The binder covered a largely helical surface of the regulatory protein RecX from Bacillota, spanning a helix of mixed charged and nonpolar residues, the arginine-bearing turn that follows it, and a neighboring hydrophobic patch. It was an antibody Fv, examined as a ranked series of mutants. All structures and effects on binding were computed, and none has been tested experimentally.

The target sequence was: MRNSKPRRSAKEAALDCLSRRALTYYELETRLKNKGYNDGEINPVLEKLLEWGYLNDQELTLAYAKSRLKRFSRRRVQQDLLNRGLAPELIDQALKEVYSSADEYQQCLAFAEQWWLQEEKSWEHKNSSEKTRPKIPRELWIKQKIFRKLSQRGYSSEMVRSVLAEIHEDGDEDDGNLEDV

The starting design was: VH: EVQLVESGGGLVQPGGSLRLSCAASGFTLSDYIMNWVRQAPGKGLEWVGEIKSLAGVTITHYAESVKGRFTISRDDSKNSLYLQMNSLKTEDTAVYYCAREPKNIMPFRGDVSKDFPWGQGTTVTVSS VL: DIVMTQTPLSLSVTPGQPASISCKSSQSLLDFFGNSMLNWVLQKPGQSPQRLIYEASKRDSGVPDRFSGSGSGTDFTLKISRVEAEDVGVYYCMQNLDGLTFGQGTKLEIK

Co-folded model of the target and the binder:
């Protein structure tokens, strides 16, 4: 079996694989072995790709968990990551980090949604009288009130802004940007 | 601001060759995946191929229908993309577009532009 | 090779009425991060293609909110809540997980 053209280097083959999709260390190693590269060719390439950040099992695991836990159980996500060759300890760390972060965000969002209904009534009450009528748009007035309440509960400003932007995205209005207020 | 302008289309006989150009402005070609896409008269869109760079390595991929006959290249100093078409067939008759695609995020530094601009197209007619 | 199948291939709609286009891929379009690498592209008569939707459901800048995309993995839908005369053209689903692959196109016409 003769190749009339020079075989691509293991580096070139690895970067071609990574150019098509994100891969774990195990997945890329396996693909290179299947293409006929030996360990002496593969290992130096994988070491450089780790050094350059083109392989990063920890960050891939975190990104996967962040996205998939919105739609799938923790158990399903754990099994998927195991099947992709990720170490159980890495998976457990990522699921704990993402699950705790997601719980805090969902808690913050649930409070914001609950308080939105309450602040709508407060705005209606204040807006019914010329003496108490708020001087800023309704949506901004409500968001400012909720921002203060969530901040008092200790949620970070970045989380609160993200939560309030998600509630506003149904309206798709720029006047809801609290970063300018 | 971001612009893609194709040129070099024309009439050519079967078996002939033609080189298309795509002049890019407002961005750096090597930061993106660049695609050639074609559309035969009255037909749908068909991918021709791509060119991209990772870690200083240039990577190209081609549709099976053009593999071995077409070559995608770029000149970073002119910020221009090229499609060299050899051994042309009548079924290669189409409008040829260049299009800019955001890179998939690997490594995790991120290519933050998500826009997908298309050029205006250049017409290639392969006819005896 | 990823095959993209659109239905219907032609659609005639009364102005103000909704429209719906289905796209199926032969393989999952989920990337490692859980994004569906599915796009909707419109080509108006005599114009270049323009993308409307990316990652299955995200609208490009300037695309009216009457356009919405949904679906994940292999089954995707583009909906237009109220068709307008300017919406006429050919709609393509396009995957960008591995190269680009287009559906056959759906020609939208006004009745």
């Amino acid at each position: 079996m003769r190749n009339s053209k020079p075989r691509r280097s293991a580096k070139e083959a690895a970067l071609d694989c990574l150019s098509r999709r994100a891969l774990t260390y195990y997945e890329l190693e396996t693909r290179l072995k299947n293409k006929g590269y030996n360990d002496g060719e593969i290992n130096p390439v994988l070491e450089k790709l780790l050094e350059w950040g083109y392989l990063n099992d920890q960050e891939l695991t975190l990104a996967y968990a962040k996205s998939r836990l919105k739609r799938f159980s923790r158990r399903r996500v754990q099994q998927d990551l195991l099947n992709r060759g990720l170490a159980p300890e890495l998976i457990d760390q990522a699921l704990k980090e993402v699950y705790s972060s997601a719980d805090e965000y969902q808690q913050c969002l649930a409070f914001a949604e609950q308080w939105w209904l309450q602040e709508e009534k407060s705005w209606e009450h204040k807006n019914s009288s010329e003496k108490t009528r708020p001087k800023i748009p309704r949506e901004l007035w409500i968001k400012q009130k909720i921002f203060r309440k969530l901040s008092q509960r200790g949620y970070s400003s970045e989380m609160v802004r993200s939560v309030l932007a998600e509630i506003h995205e149904d309206g798709d209005e720029d006047d809801g940007n609290l970063e300018d207020v | 601001e971001v612009q893609l302008v194709e040129s070099g289309g024309g009439l050519v006989q079967p078996g002939g060759s033609l080189r298309l150009s795509c002049a890019a402005s407002g961005f750096t070609l090597s930061d993106y995946i660049m695609n050639w896409v074609r559309q035969a008269p009255g037909k749908g869109l068909e991918w021709v191929g791509e060119i991209k760079s990772l870690a200083g390595v240039t990577i190209t991929h081609y549709a099976e229908s053009v593999k071995g006959r077409f070559t995608i290249s770029r000149d970073d100093s002119k910020n221009s993309l090229y499609l060299q078409m050899n051994s042309l067939k009548t079924e290669d008759t189409a409008v040829y577009y260049c299009a800019r695609e955001p890179k998939n995020i690997m490594p995790f530094r991120g290519d933050v532009s998500k826009d997908f601009p298309w050029g205006q197209g250049t017409t290639v007619t392969v006819s005896s | 090779d990823i095959v993209m199948t659109q239905t219907p291939l032609s659609l005639s709609v009364t102005p103000g009425q909704p429209a719906s286009i289905s796209c199926k891929s032969s393989q999952s379009l989920l990337d490692f991060f859980g994004n569906s690498m599915l796009n909707w592209v419109l080509q108006k008569p005599g114009q270049s293609p323009q993308r409307l939707i990316y990652e299955a459901s995200k609208r490009d800048s300037g695309v009216p909110d009457r356009f919405s995309g949904s679906g994940s993995g292999t089954d995707f839908t583009l909906k237009i809540s109220r068709v307008e005369a300017e919406d006429v053209g050919v709609y393509y689903c396009m995957q960008n997980l591995d190269g680009l692959t287009f559906g056959q196109g759906t020609k939208l016409e006004i009745k």

Residues are numbered sequentially along each chain, not by an antibody scheme. At the start, heavy-chain CDR-H2 lay against RecX Leu15, Asp16, Ser19 and Tyr54, CDR-H3 reached across RecX Ala22 to Leu60, and light-chain Phe32 and Phe33 covered the patch around RecX Ala63 and Tyr64.

Predicted binding improved with heavy-chain I59T, in CDR-H2. The isoleucine had rested against RecX Leu15 and Asp16, whereas threonine touched Arg8 and hydrogen-bonded to Asp16, plausibly a better match for a carboxylate. Elsewhere, heavy-chain Glu50 gained a salt bridge to RecX Arg20 and heavy-chain Ile33 settled against the same arginine, although hydrogen bonds from heavy-chain Ala55 and His61 to RecX Tyr54 and Arg20, respectively, were lost. The mutation was carried forward.

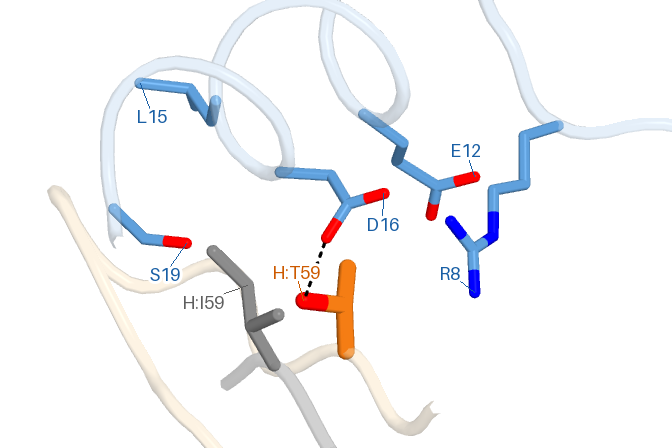
Heavy-chain I59T, with the old side chain in gray, the new one in orange, and RecX Arg8, Leu15, Asp16 and their neighbors in blue. Dashes in these pictures mark polar contacts in a single prediction; the description keeps to bonds found in a majority of the models.

The mutant with light-chain D98W, in CDR-L3, was a far weaker predicted binder than the best design so far. The aspartate had only grazed RecX Arg20, but with tryptophan the Fv could not be placed reliably. Loss of negative charge near an arginine, added bulk, or both may have been responsible. Aspartate was kept.

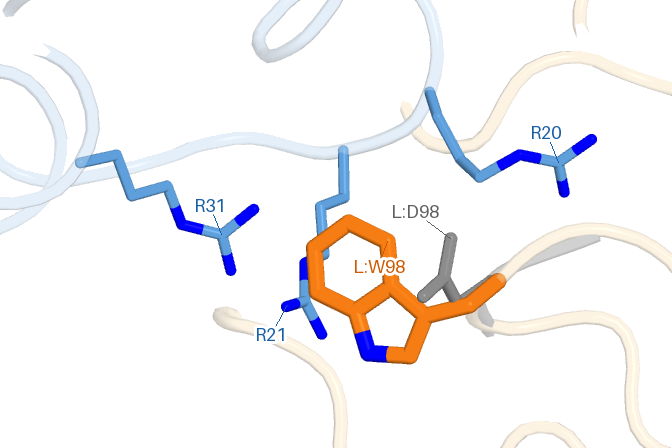
Light-chain D98W laid onto the earlier design's pose, beside RecX Arg20, Arg21 and Arg31.

In the computational screen, heavy-chain T59Q was predicted to weaken binding greatly. Threonine had contacted RecX Arg8 and hydrogen-bonded to Asp16, and the glutamine mutant gave no dependable complex. Glutamine can also donate hydrogen bonds, so its greater length may have suited this site poorly. Threonine remained.

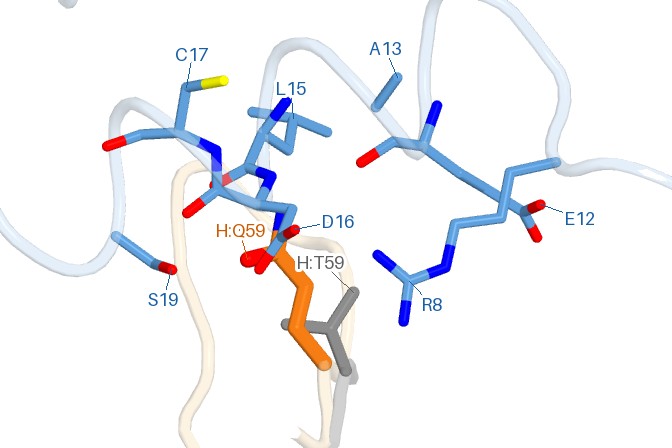
Heavy-chain T59Q superposed on the earlier pose, near RecX Arg8, Glu12, Leu15 and Asp16.

With heavy-chain I105F, in CDR-H3, the Fv was expected to bind less tightly than the best design so far. Isoleucine had fitted against RecX Ser19, Arg20 and Arg21, while phenylalanine merely brushed Ala22, and neighboring heavy-chain Met106 lost contact with RecX Leu60. The rigid ring apparently followed this turn less well than a branched aliphatic side chain, and the mutation was dropped.

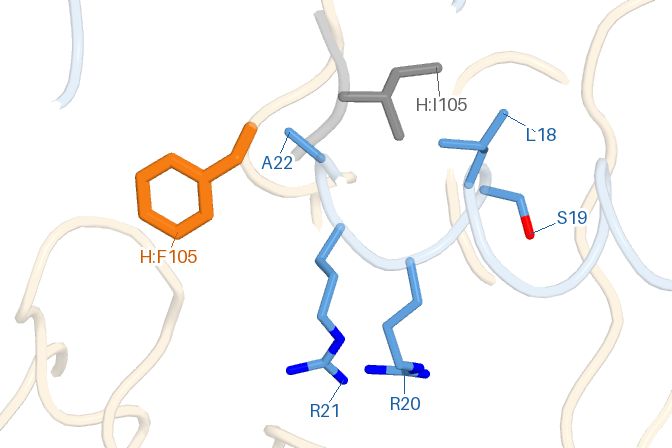
Heavy-chain I105F with RecX Leu18 through Ala22.

According to the model, heavy-chain E50N, in CDR-H2, probably impaired recognition severely. Glutamate had formed a salt bridge with RecX Arg20 while lying close to the like-charged Asp16. With asparagine, no binding mode could be assigned with confidence, suggesting that the salt bridge outweighed any repulsion. Glutamate was retained.

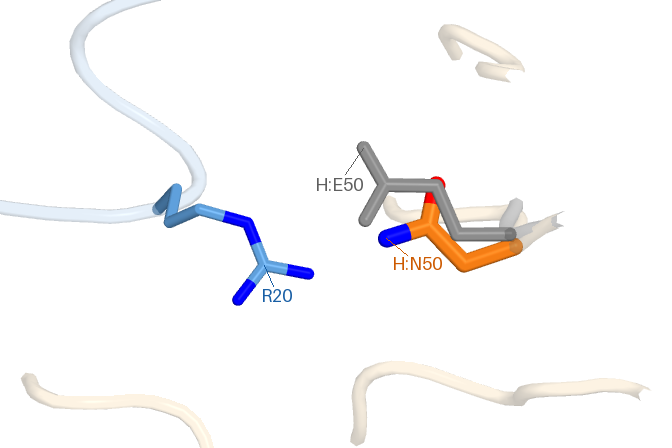
Heavy-chain E50N overlaid on the earlier pose, next to RecX Arg20.

Modeled binding improved with light-chain L97Y and G99V together, both in CDR-L3. Tyrosine preserved the leucine's packing against RecX Arg21 and added a backbone hydrogen bond to it, while valine, like glycine, scarcely reached RecX Arg20. Light-chain Asp31 and Asp98 gained backbone hydrogen bonds to RecX Arg84 and Arg20, respectively, as light-chain Phe33 and Asn96 lost theirs to RecX Ser67 and Arg20. The loops may have settled more favorably, but neither mutation could be credited alone. Both were carried forward.

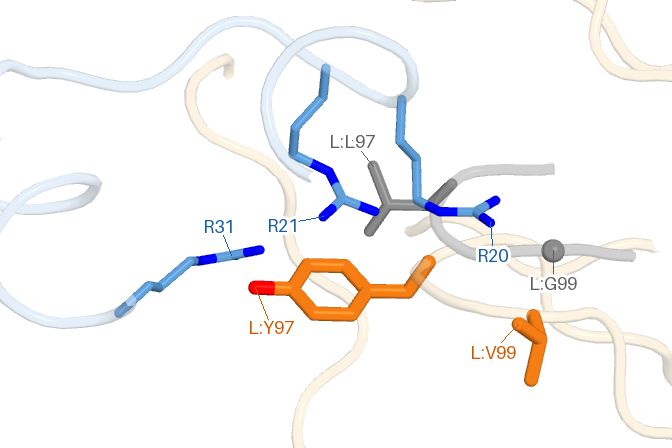
Light-chain L97Y and G99V with RecX Arg20, Arg21 and Arg31.

The mutant with the reversion heavy-chain T59I was comparable in predicted binding to the best design so far. Isoleucine gave up the hydrogen bond to RecX Asp16 but still touched that residue and regained Leu15, while heavy-chain Val57 lost contact with RecX Glu12. Nonpolar packing may have offset the polar loss, so the earlier advantage of threonine appeared to depend on context. Threonine stayed.

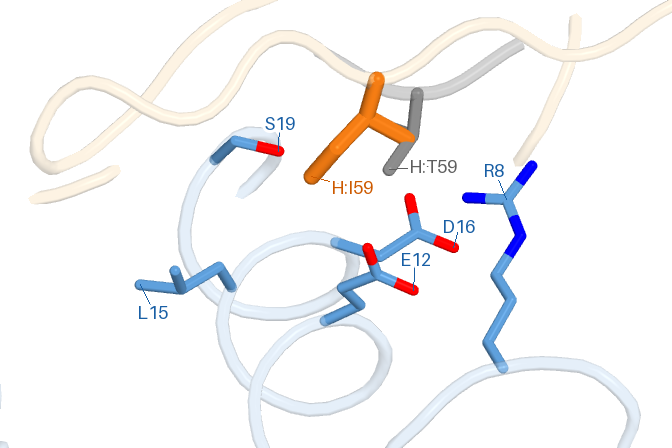
Heavy-chain T59I with RecX Arg8, Glu12, Leu15, Asp16 and Ser19.

Heavy-chain L54I combined with light-chain D98L was predicted to weaken binding sharply. The CDR-H2 leucine had nestled among RecX Leu15, Leu18, Ser19 and Tyr54, and the aspartate by now held RecX Arg20 through a salt bridge and a backbone hydrogen bond. The mutant complex was too uncertain to interpret. Removing the charge was a plausible cause, as with light-chain D98W, but the different branching of isoleucine could also have contributed. Neither mutation was kept.

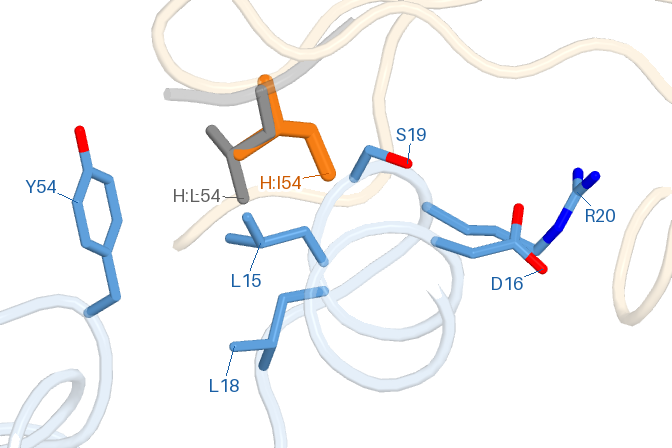
Heavy-chain L54I laid onto the earlier pose, among RecX Leu15, Leu18, Ser19 and Tyr54.

With light-chain N96S, in CDR-L3, the Fv was expected to bind about as tightly as the best design so far. Asparagine had made only glancing contact with RecX Arg20 and Arg21, and serine skimmed Arg21 alone. Little seemed to depend on this side chain, and asparagine was left in place.

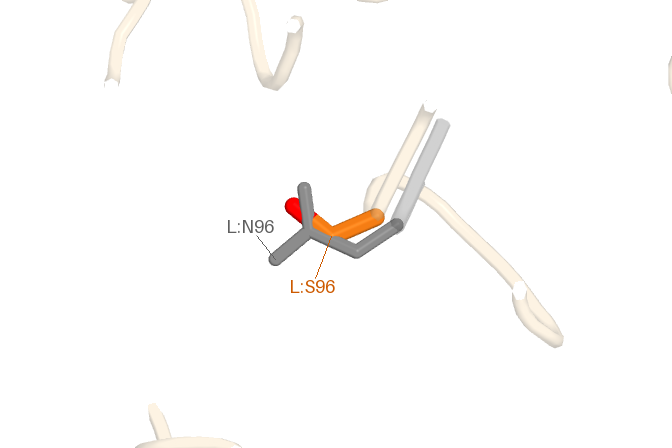
Light-chain N96S, with no RecX residue close enough to be drawn.

In the model, heavy-chain D115E with light-chain Y97L probably left recognition intact. Neither acid at the CDR-H3 position contacted RecX steadily, and leucine retained the tyrosine's packing and backbone hydrogen bond with RecX Arg21. Heavy-chain Glu101 lost a salt bridge, and heavy-chain Asn104 a backbone hydrogen bond, to RecX Arg20, without evident cost. The tyrosine ring thus seemed dispensable in this background, but the pair was not adopted.

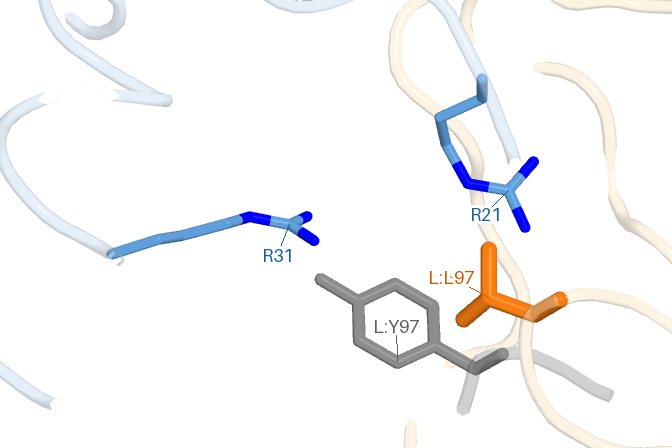
Light-chain Y97L with RecX Arg21 and Arg31.

Computed binding worsened with heavy-chain K52L and light-chain Y97D. The CDR-H2 lysine had formed a salt bridge with RecX Asp16 and hydrogen bonds to its backbone and to Ser19, whereas leucine only leaned on Ser19. The new aspartate gained a salt bridge to RecX Arg21 but lost the backbone hydrogen bond, and heavy-chain Ile105 no longer touched that arginine. Loss of the lysine's polar network was a likely contributor, although it was not tested alone. Both mutations were discarded.

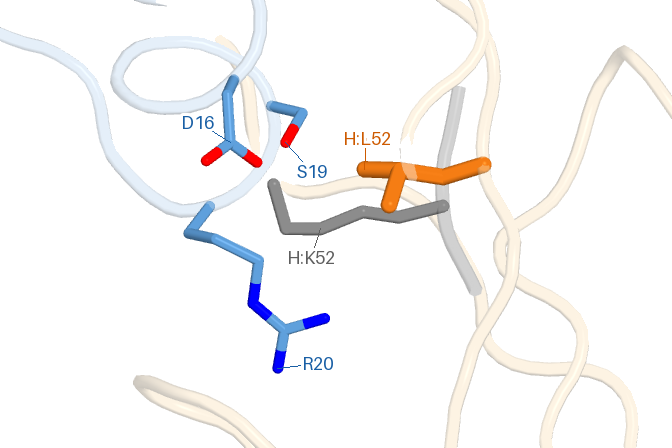
Heavy-chain K52L with RecX Asp16, Ser19 and Arg20.

The mutant with heavy-chain I33Q and K52Q was a much weaker predicted binder than the best design so far. In CDR-H1, the isoleucine's packing against RecX Arg20 gave way to marginal contact with Ser19. The glutamine replacing lysine still hydrogen-bonded to RecX Asp16 and Ser19 but could not form the salt bridge. Heavy-chain Glu101, Asn104 and Ile105 also lost interactions with RecX Arg20, so a looser hold on this arginine may have compounded the missing charge. The pair was rejected, with its separate effects unresolved.

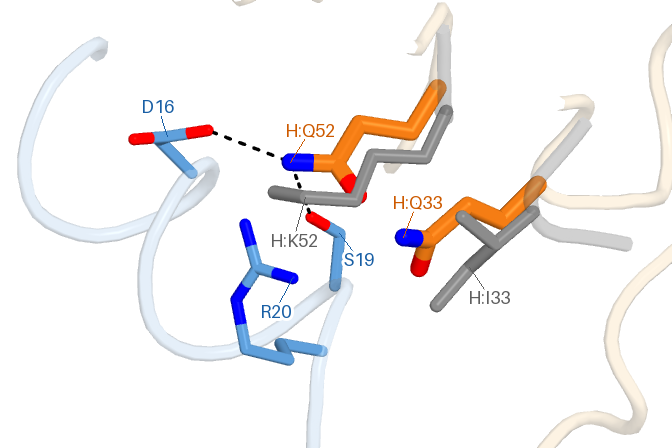
Heavy-chain I33Q and K52Q with RecX Asp16, Ser19 and Arg20.

In the screen, light-chain F33Y, in CDR-L1, was predicted to leave binding essentially unchanged. Tyrosine kept the phenylalanine's contacts with RecX Leu60 and Ala63, though not with Tyr64. Either ring appeared adequate for this hydrophobic patch, and phenylalanine was kept.

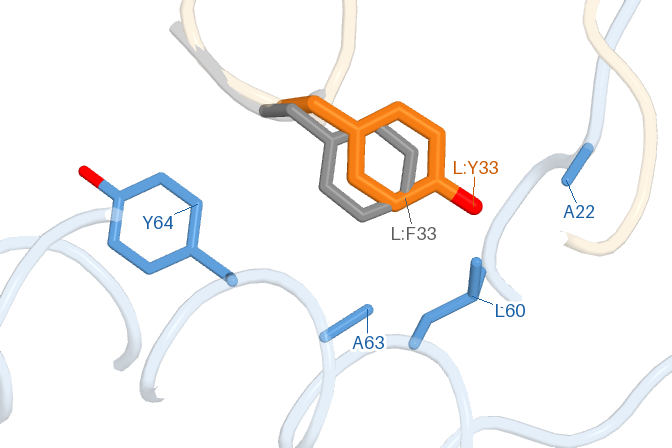
Light-chain F33Y with RecX Ala22, Leu60, Ala63 and Tyr64.

The Fv carrying heavy-chain M106F, in CDR-H3, was expected to bind about as well as the best design so far. Methionine had lain across RecX Ala22, Glu59 and Leu60, whereas phenylalanine rested on Ala63, and light-chain Asp31 lost its backbone hydrogen bond to RecX Arg84. The contacts did not explain why this was tolerated. Methionine remained.

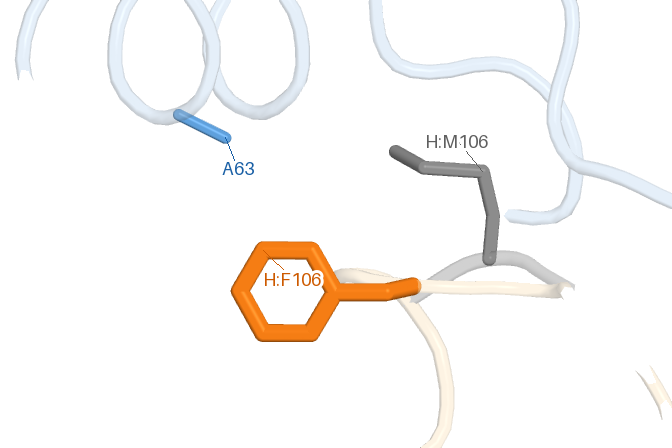
Heavy-chain M106F beside RecX Ala63, with the old binder laid onto the new pose.

According to the model, heavy-chain N104D, in CDR-H3, probably enhanced recognition. Asparagine had made backbone-to-backbone hydrogen bonds with RecX Arg20 and Ala22, and aspartate kept only the latter. The bond between light-chain Asp31 and RecX Arg84 also disappeared. These losses did not account for the gain, which may instead have reflected attraction between the added negative charge and RecX Arg20 and Arg21. The mutation was retained.

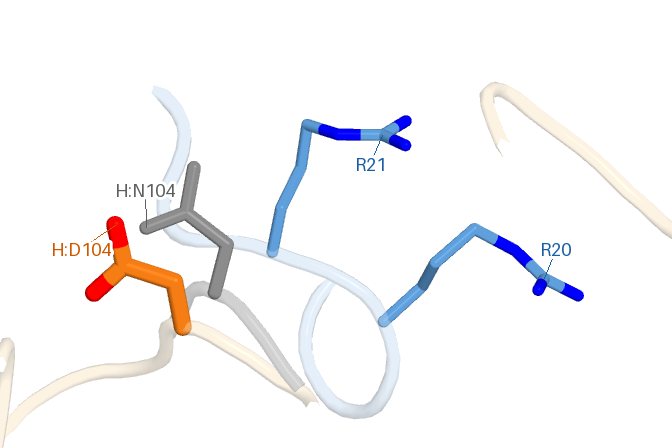
Heavy-chain N104D with RecX Arg20 and Arg21.

The best design overall combined heavy-chain I59T and N104D with light-chain L97Y and G99V. It ranked far above the start in predicted binding, and its interface was modeled with confidence.

Its sequence was: VH: EVQLVESGGGLVQPGGSLRLSCAASGFTLSDYIMNWVRQAPGKGLEWVGEIKSLAGVTTTHYAESVKGRFTISRDDSKNSLYLQMNSLKTEDTAVYYCAREPKDIMPFRGDVSKDFPWGQGTTVTVSS VL: DIVMTQTPLSLSVTPGQPASISCKSSQSLLDFFGNSMLNWVLQKPGQSPQRLIYEASKRDSGVPDRFSGSGSGTDFTLKISRVEAEDVGVYYCMQNYDVLTFGQGTKLEIK

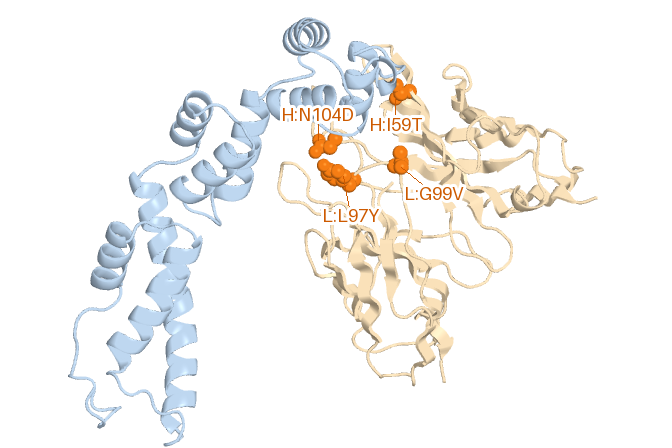
The final complex, with RecX in pale blue, the binder in pale orange and the side chains that differ from the start as orange spheres.

Overall, the predictions favored a binder that surrounded RecX Arg20 with acidic and aliphatic side chains. Heavy-chain Glu50 and Glu101 and light-chain Asp98 supplied salt bridges, heavy-chain Asp104 added nearby charge, and heavy-chain Ile33 and Ile105 provided packing. RecX Asp16 and Ser19 were best served by designs with heavy-chain Lys52, alongside a compact, branched threonine or isoleucine at heavy-chain position 59. Nonpolar coverage came from heavy-chain Leu54 near RecX Leu15 and Tyr54, and from heavy-chain Met106 and light-chain Phe32 and Phe33 around RecX Leu60. Heavy-chain position 106 and light-chain positions 33, 96 and 97 allowed some variation. The predictions argued against glutamine at heavy-chain position 59, phenylalanine at heavy-chain position 105, and any design that removed the charge from heavy-chain Glu50, heavy-chain Lys52 or light-chain Asp98.